User: How does this starting nanobody sit on its target, a translation elongation factor EFTu-like domain-containing protein?

Target: MPELLVGTVSDYFAHPGVAGIDLIDQLKVGDTIRIEGHTTDFEQEVNSIQINHANLTEAKAGDSVGIRVCDRVRPGDMVYKVT

Starting nanobody: EVQLVESGGGLVQPGGSLRLSCAASGFSFSTSRFIHWVRRAPGKGEELVARIHPRLGVTYYADSVKGRFTISADISKNTAYLQMNSLRVEDTAVYYCARLRPGYSGNSFNLVEAHWGQGTLVTVSS

In silico complex, binder last:
């Protein structure tokens, strides 16, 4: 299956349901991602990307971003873009 | 308590080399988090020099240092390195190792804190 590793989860903020993700490749609102780890395996669309209080439609390799997630994630979980 | 300790700076002639070290404690490089080298030249703001994802080994370099500097990490020693070759006068700066800490407040994600050390001075002069 065509999946591209785009980053890893660095943090999880349970009360808003937001993952901090350190990106090694491009990600856009509307992309489908799969988040996978020892206790994590789900897909979702990217509905929001935030950096420093700003909402973005796209983020690049090297960005540390906040993304709302539909389920719990853990630091170290892999983030793939489904292509 | 998170600590980052930079070392390896000094006085070097143009064309010379130095290797900087960043020894980390209070967290592990295996935590899937970027580590940055940032520099501050006299009278100037901060410039991101290089970044590494220690677990994945993915690196980034500012255009001003590409081909001359190499960032690396040794997870077992919890230490990052910056190998600086072909040094130029404009590389003169205090070099800091940094780890950003994201936060969530006021319904937004932000980078509220950075952990960094006191820096190590690199002077490139004839």
């Amino acid at each position: 299956m065509p999946e591209l590793l785009v980053g890893t989860v660095s943090d999880y903020f349970a009360h808003p349901g937001v993952a901090g993700i350190d990106l090694i490749d491009q990600l856009k609102v509307g992309d489908t991602i799969r988040i996978e780890g020892h206790t994590t395996d789900f897909e979702q669309e990217v509905n929001s990307i935030q950096i420093n209080h700003a909402n973005l439609t796209e983020a690049k390799a090297g960005d540390s971003v906040g993304i709302r997630v539909c389920d719990r994630v853990r630091p170290g979980d892999m983030v793939y873009k489904v292509t | 308590e998170v600590q980052l300790v930079e070392s390896g700076g000094g006085l070097v002639q143009p064309g010379g080399s130095l290797r900087l070290s960043c020894a980390a404690s209070g967290f592990s490089f295996s935590t899937s988090r970027f580590i940055h080298w940032v520099r501050r030249a006299p009278g100037k703001g901060e410039e991101l020099v290089a970044r590494i994802h220690p677990r994945l080994g993915v690196t980034y370099y500012a255009d001003s240092v590409k081909g001359r500097f190499t960032i690396s990490a040794d997870i077992s020693k919890n230490t990052a390195y910056l190998q600086m070759n072909s040094l130029r006068v404009e590389d003169t700066a205090v070099y800091y190792c940094a780890r950003l800490r994201p936060g969530y407040s006021g319904n937004s994600f932000n980078l509220v804190e950075a952990h960094w050390g006191q820096g190590t001075l690199v002077t490139v002069s004839s």

Reply: All three binding loops take part. In CDR1, S32 and F34 meet target strand residues T8 and D22, while R33 forms a salt bridge with target D11. CDR2 rests L56 on a largely hydrophobic patch, and CDR3 sets Y104 and F109 against target F13. Numbering is sequential along each chain, not an antibody scheme. All structures and binding outcomes here are predictions from modelling, not measurements.

User: With that design as the reference, what does F109->T do?

Reply: The modelled interface deteriorates sharply. The CDR3 phenylalanine covers target F13, G20, Q50, S64, V65 and G66, whereas the mutant has no reliable pose. The target's glycines probably leave a hollow that threonine is too small to fill.

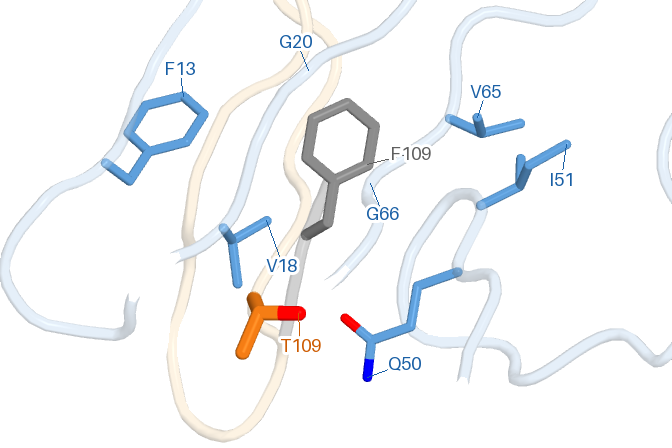
F109->T overlaid on the reference pose, with the old side chain gray, the new one orange and target residues, including F13, G20 and G66, blue. Dashes in these pictures mark polar contacts in a single prediction; some don't hold up in repeat predictions, and the text doesn't count them.

User: What about F34->I?

Reply: The modelled interface holds about level, so the reference stays. Isoleucine keeps the CDR1 contacts with target D22 but loses target G62. The pose shifts: binder R33 gains a salt bridge to target D22 while binder Y104 loses its packing, changes that may cancel out.

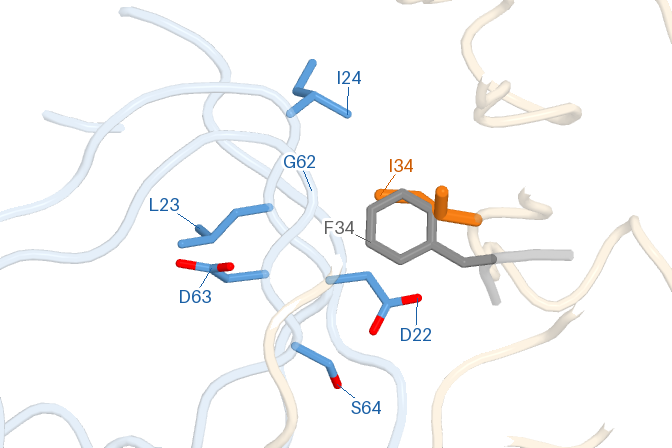
F34->I beside target D22, I24 and G62.

User: And N107->S + N110->L?

Reply: With this CDR3 pair, the modelled interface deteriorates. Position 107 has little contact either way. Leucine leaves target H53 for target F13, V18, Q50 and G66, and binder positions 108 and 110 both lose hydrogen bonds to that histidine. The new packing apparently fails to compensate.

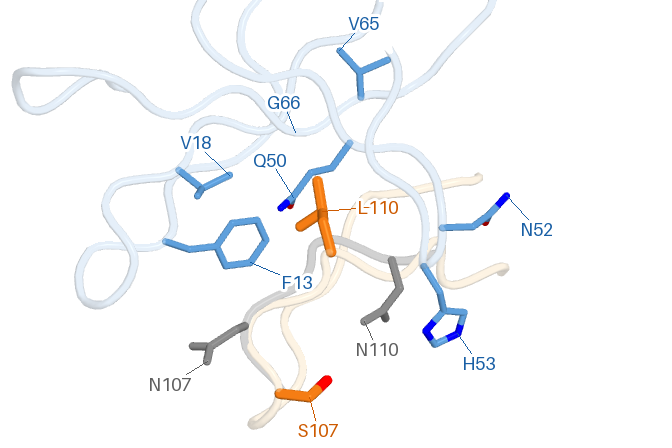
N107->S + N110->L near target F13, Q50 and H53.

User: How does S32->H + P102->Q fare?

Reply: The modelled interface deteriorates. In the reference, S32 hydrogen-bonds through its backbone to target T8, and P102 in CDR3 grazes target S10, D11 and F13. The mutant's placement is uncertain, and neither swap can be singled out.

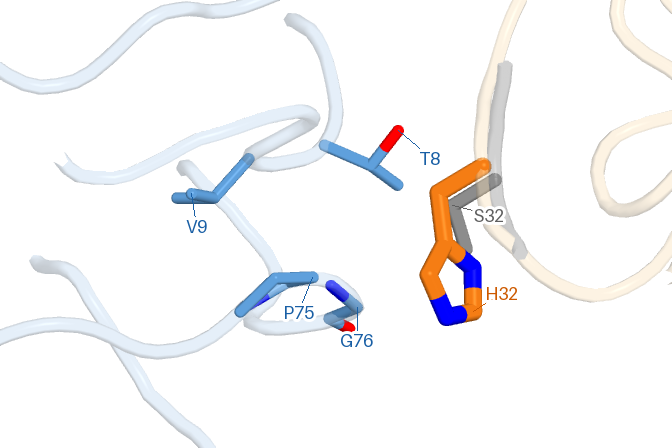
S32->H beside target T8, P75 and G76.

User: What happens with N110->G?

Reply: The swap makes the modelled interface deteriorate. Asparagine packs against target H53 and hydrogen-bonds to it, while glycine makes no lasting contact and may also loosen CDR3.

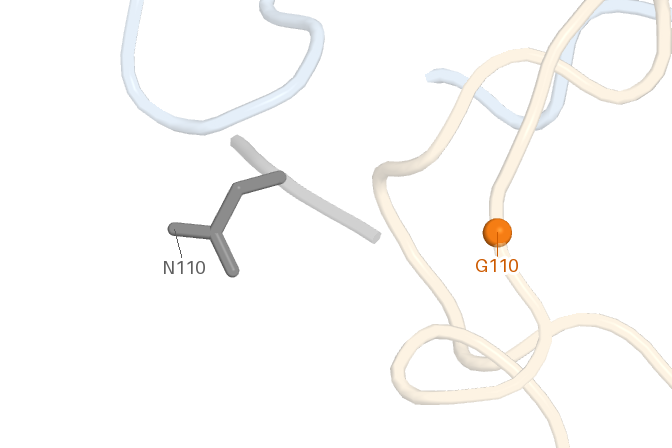
N110->G with the old binder overlaid on the new pose and no target residue close enough to draw.

User: And Y104->W?

Reply: Here too the modelled interface deteriorates. Either ring lies against target F13, P16 and V18, but binder S32 loses its backbone hydrogen bond to target T8. Extra bulk in CDR3 may nudge CDR1 out of place.

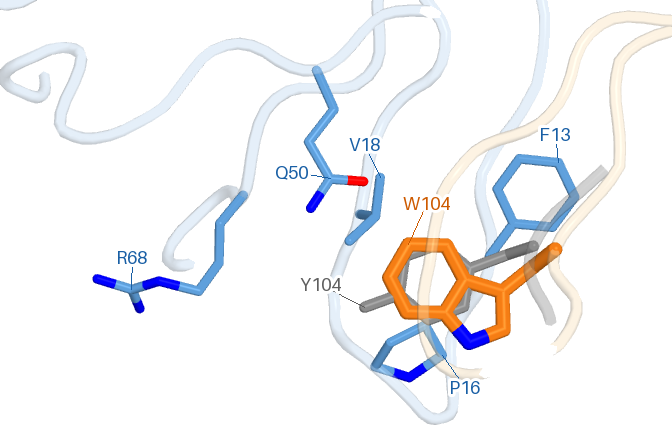
Y104->W with target F13, P16 and V18.

User: What comes of R33->Y + F109->W?

Reply: The modelled interface deteriorates badly, and no dependable pose emerges. Tyrosine cannot reproduce arginine's salt bridge to target D11, and tryptophan may overfill the space by target G20 and G66. Either swap could be responsible.

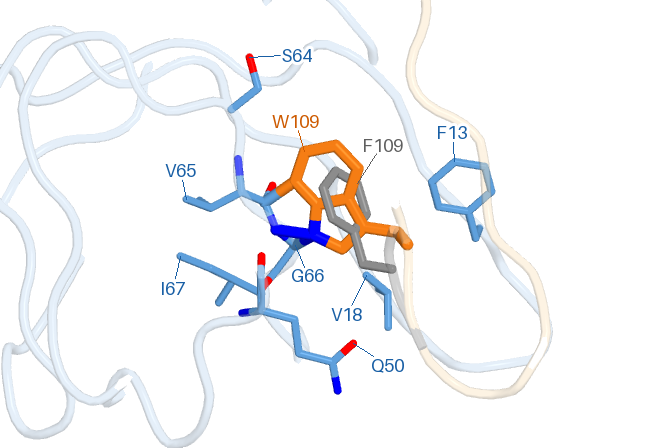
F109->W among target F13, Q50, V65 and G66.

User: How about N107->T + F109->S?

Reply: Again the modelled interface deteriorates steeply, leaving the pose unresolved. N107 only brushes target Q50, so losing the well-packed ring at 109 is the likelier cause, as F109->T suggests.

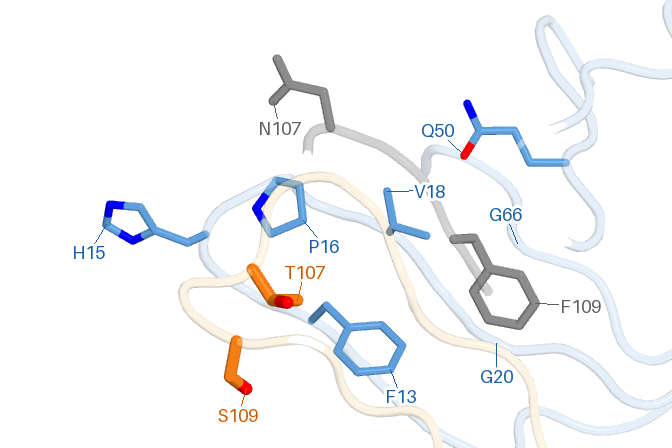
N107->T + F109->S overlaid on the reference pose, near target F13, G20 and Q50.

User: What does S32->H + L111->P give?

Reply: The modelled interface deteriorates. Histidine keeps target T8 and reaches target P75 and G76, while the CDR3 proline settles against target N52. Binder R51 gains a hydrogen bond, and binder R55 stops packing against target G76. These mostly added contacts don't explain the decline.

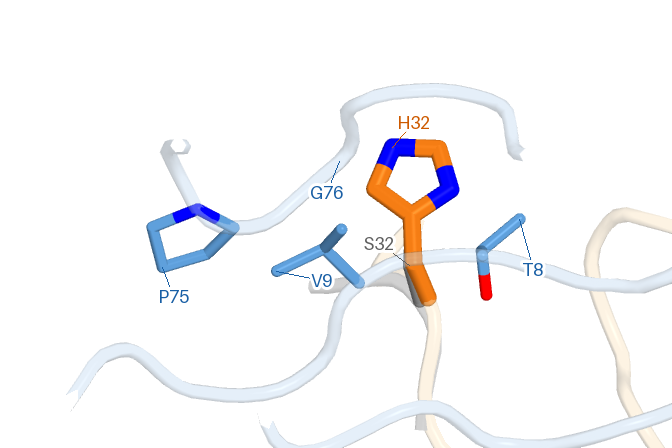
S32->H near target T8, V9, P75 and G76.

User: And L56->V + G103->I?

Reply: This mutant's modelled interface deteriorates, with no trustworthy placement. L56 spans target L5, T8, I24 and M78, which the shorter valine may not manage. Alternatively, isoleucine may crowd CDR3 where G103 skims target F13.

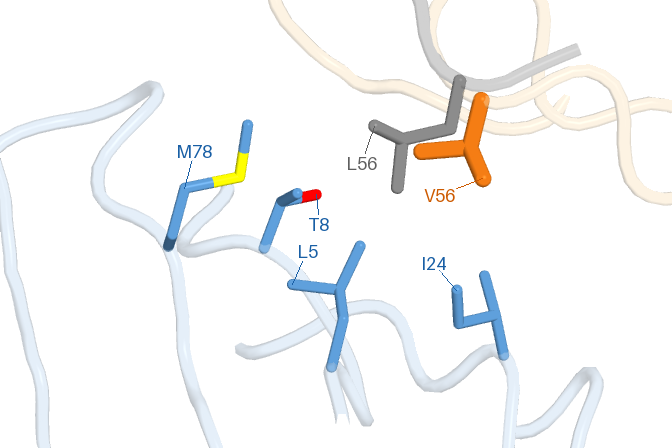
L56->V facing target L5, T8, I24 and M78.

User: What about S32->Y + F34->W?

Reply: The modelled interface deteriorates severely. The original residues sit against target T8, D22 and G62, but the mutant finds no convincing pose. Enlarging both may crowd CDR1 against the target's strands.

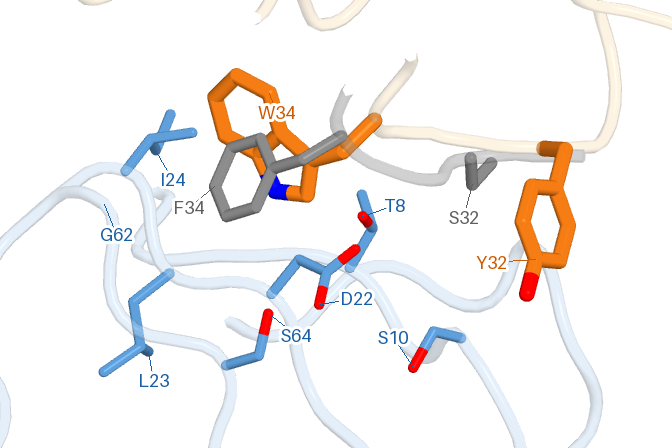
S32->Y + F34->W near target T8, D22 and G62.

User: How does P102->F fare?

Reply: The modelled interface improves, and this mutant becomes the reference. Where proline hardly reaches the surface, phenylalanine packs against target F13, G20 and V65, probably burying more nonpolar area. Binder R33 gains packing with target S10, although binder F109 gives up packing with target Q50 and a backbone hydrogen bond with target H53.

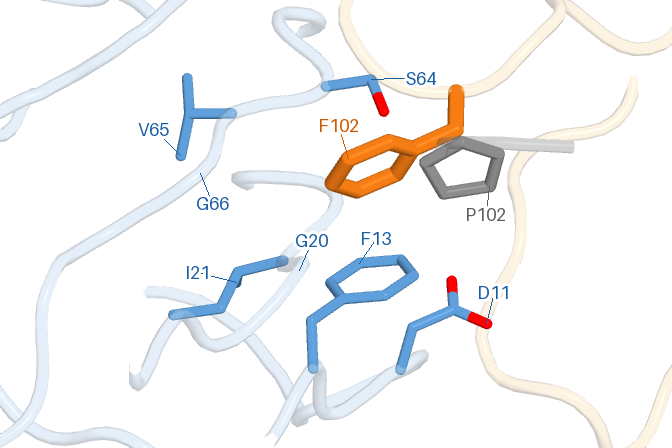
P102->F beside target F13, G20 and V65.

User: From there, what does H53->L + Y104->Q do?

Reply: The modelled interface deteriorates sharply. In this reference, the binder's own H53, in CDR2, rests on target I24, and Y104 lies against target N52. Leucine makes only glancing contact, while glutamine keeps a backbone hydrogen bond with target S64 but loses the packing. Either missing ring could matter.

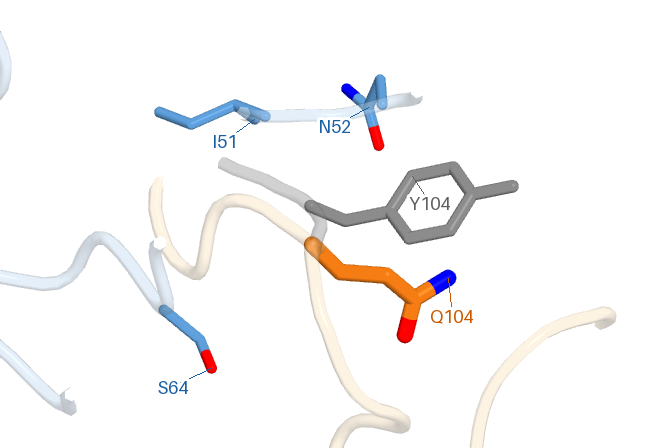
Y104->Q with target I51, N52 and S64.

User: And F102->W + Y104->F?

Reply: Together they make the modelled interface deteriorate. Tryptophan loses the packing on target F13, G20 and V65, and position 104 loses its hold on target N52 and S64. Both new rings merely brush the surface, so being aromatic seems insufficient.

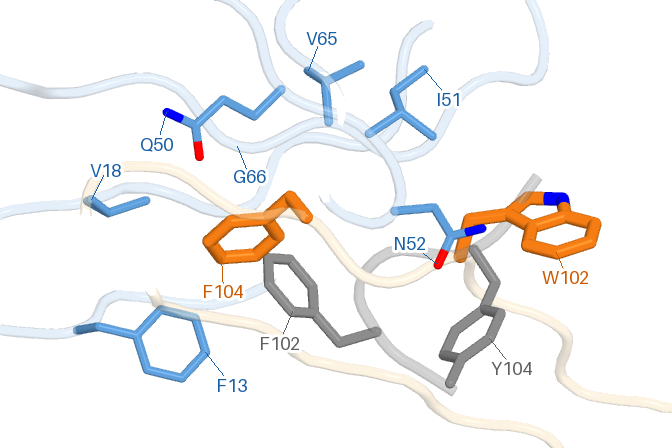
F102->W + Y104->F near target F13, N52 and V65, with the old binder overlaid on the new pose.

User: What happens with Y104->K + S105->H?

Reply: The modelled interface deteriorates greatly, and the pose becomes uncertain. CDR3 loses both the ring lying on target N52 and the serine that hydrogen-bonds to target D63. Flexible lysine and bulkier histidine may be poor substitutes.

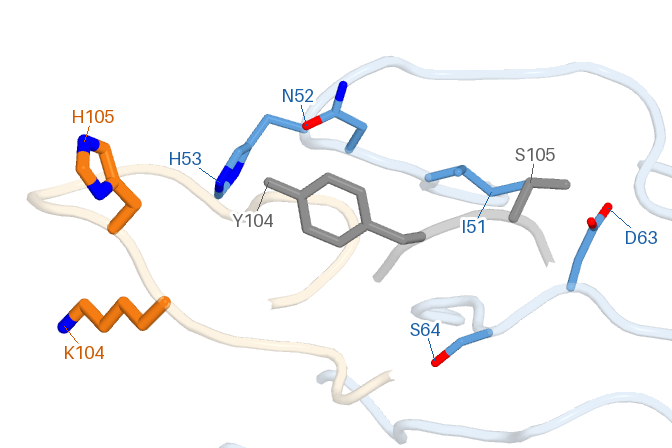
Y104->K + S105->H overlaid on the reference pose, near target N52, D63 and S64.

User: What about F34->W alone?

Reply: The modelled interface deteriorates heavily. Tryptophan retains phenylalanine's contacts with target D22, L23, I24 and G62, even adding a hydrogen bond to the target L23 backbone. The contacts don't account for this result.

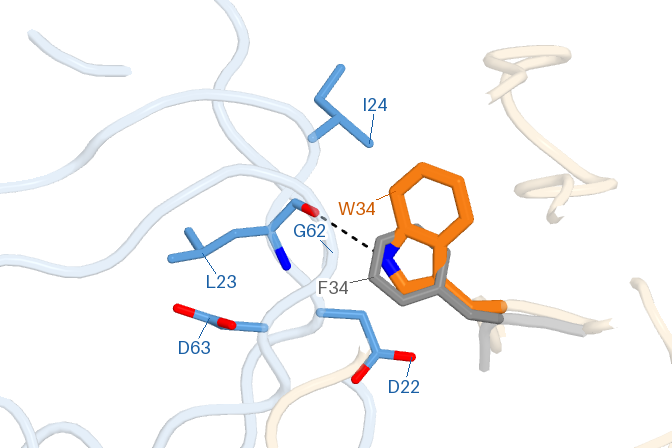
F34->W against target D22, L23, I24 and G62.

User: And P54->A + N110->E?

Reply: The modelled interface improves, and both swaps enter the reference. Position 54 in CDR2 has no stable contact before or after. N110 has none in the outgoing reference either, but glutamate hydrogen-bonds to target H53, perhaps helped by its longer reach. Binder F102 and F109 gain packing against target I51, while binder F34 loses its backbone bond to target D22. Neither swap's contribution is isolated.

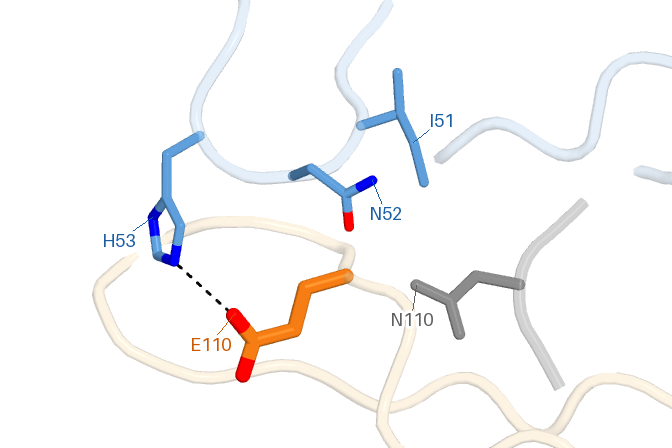
N110->E near target I51, N52 and H53, with the old binder overlaid on the new pose.

User: What does R33->V + F109->Y give?

Reply: The modelled interface improves greatly, making this the reference. Valine gives up the salt bridge to target D11 and the contacts with target S10. Tyrosine keeps most of phenylalanine's packing and adds a hydrogen bond to target S10, presumably through its hydroxyl. Binder S32 also gains hydrogen bonds to target T8 and D22. The benefit could come from the tyrosine, a closer-fitting CDR1, or both.

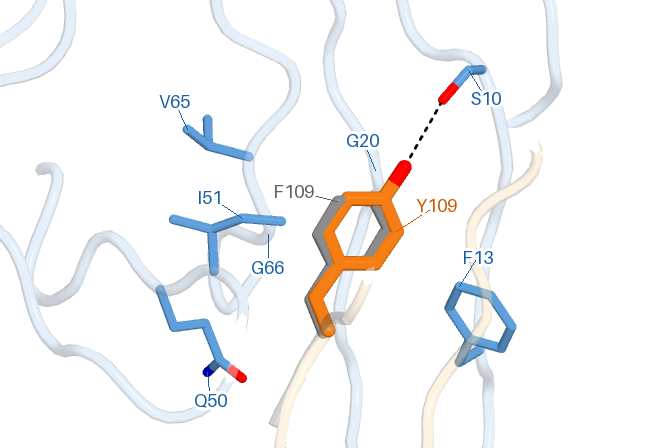
F109->Y among target S10, F13, G20 and I51.

User: How about F34->H + S108->T?

Reply: The modelled interface deteriorates sharply. Threonine preserves serine's CDR3 contacts with target H53, while the new histidine hydrogen-bonds to target D22 but leaves target G62. The pose shifts, giving binder R51 new contacts but costing binder S32 its hydrogen bonds to target T8. A disturbed CDR1 is a plausible cause, though either swap could contribute.

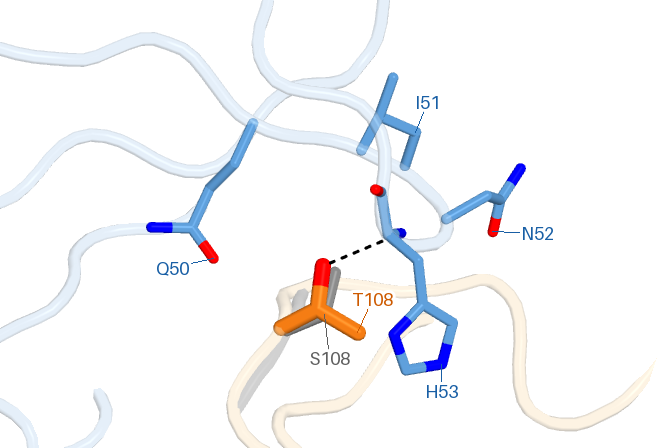
S108->T beside target Q50, N52 and H53.

User: Which design comes out best overall?

Reply: The current reference, carrying R33->V + P54->A + P102->F + F109->Y + N110->E. Its modelled interface is far better than the starting one and is confidently predicted.

Final nanobody: EVQLVESGGGLVQPGGSLRLSCAASGFSFSTSVFIHWVRRAPGKGEELVARIHARLGVTYYADSVKGRFTISADISKNTAYLQMNSLRVEDTAVYYCARLRFGYSGNSYELVEAHWGQGTLVTVSS

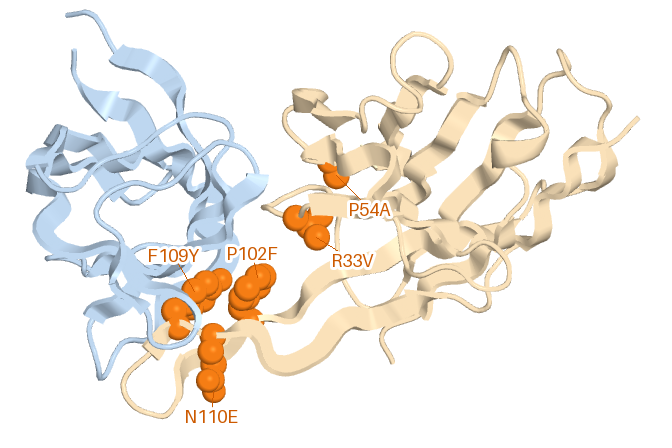
The whole final complex, with the target pale blue, the binder pale orange and side chains that differ from the start as orange spheres.

User: What does this target want from a binder?

Reply: The predictions favor an aromatic ring at binder 109, lying over target F13, G20, V65 and G66, with backbone hydrogen bonds to target Q50 and N52. The best design uses tyrosine there, paired with valine at 33, so the starting salt bridge appears dispensable. They also favor phenylalanine at 102, tyrosine at 104, which ends up against target F13, P16 and V18, and polar side chains at 108 and 110 that hydrogen-bond to target H53.

In the other loops, the favored binder has a small serine at 32 bonding to target T8 and D22, phenylalanine at 34 (isoleucine is tolerated in the starting design), and leucine at 56 over target L5, I24 and M78, with its own H53 alongside.

Single swaps argue against threonine at 109, glycine at 110 and tryptophan at 34 or 104. Bulky residues at 32, histidine at 34 and tryptophan at 102 or 109 also look unfavorable, though that evidence comes only from paired swaps.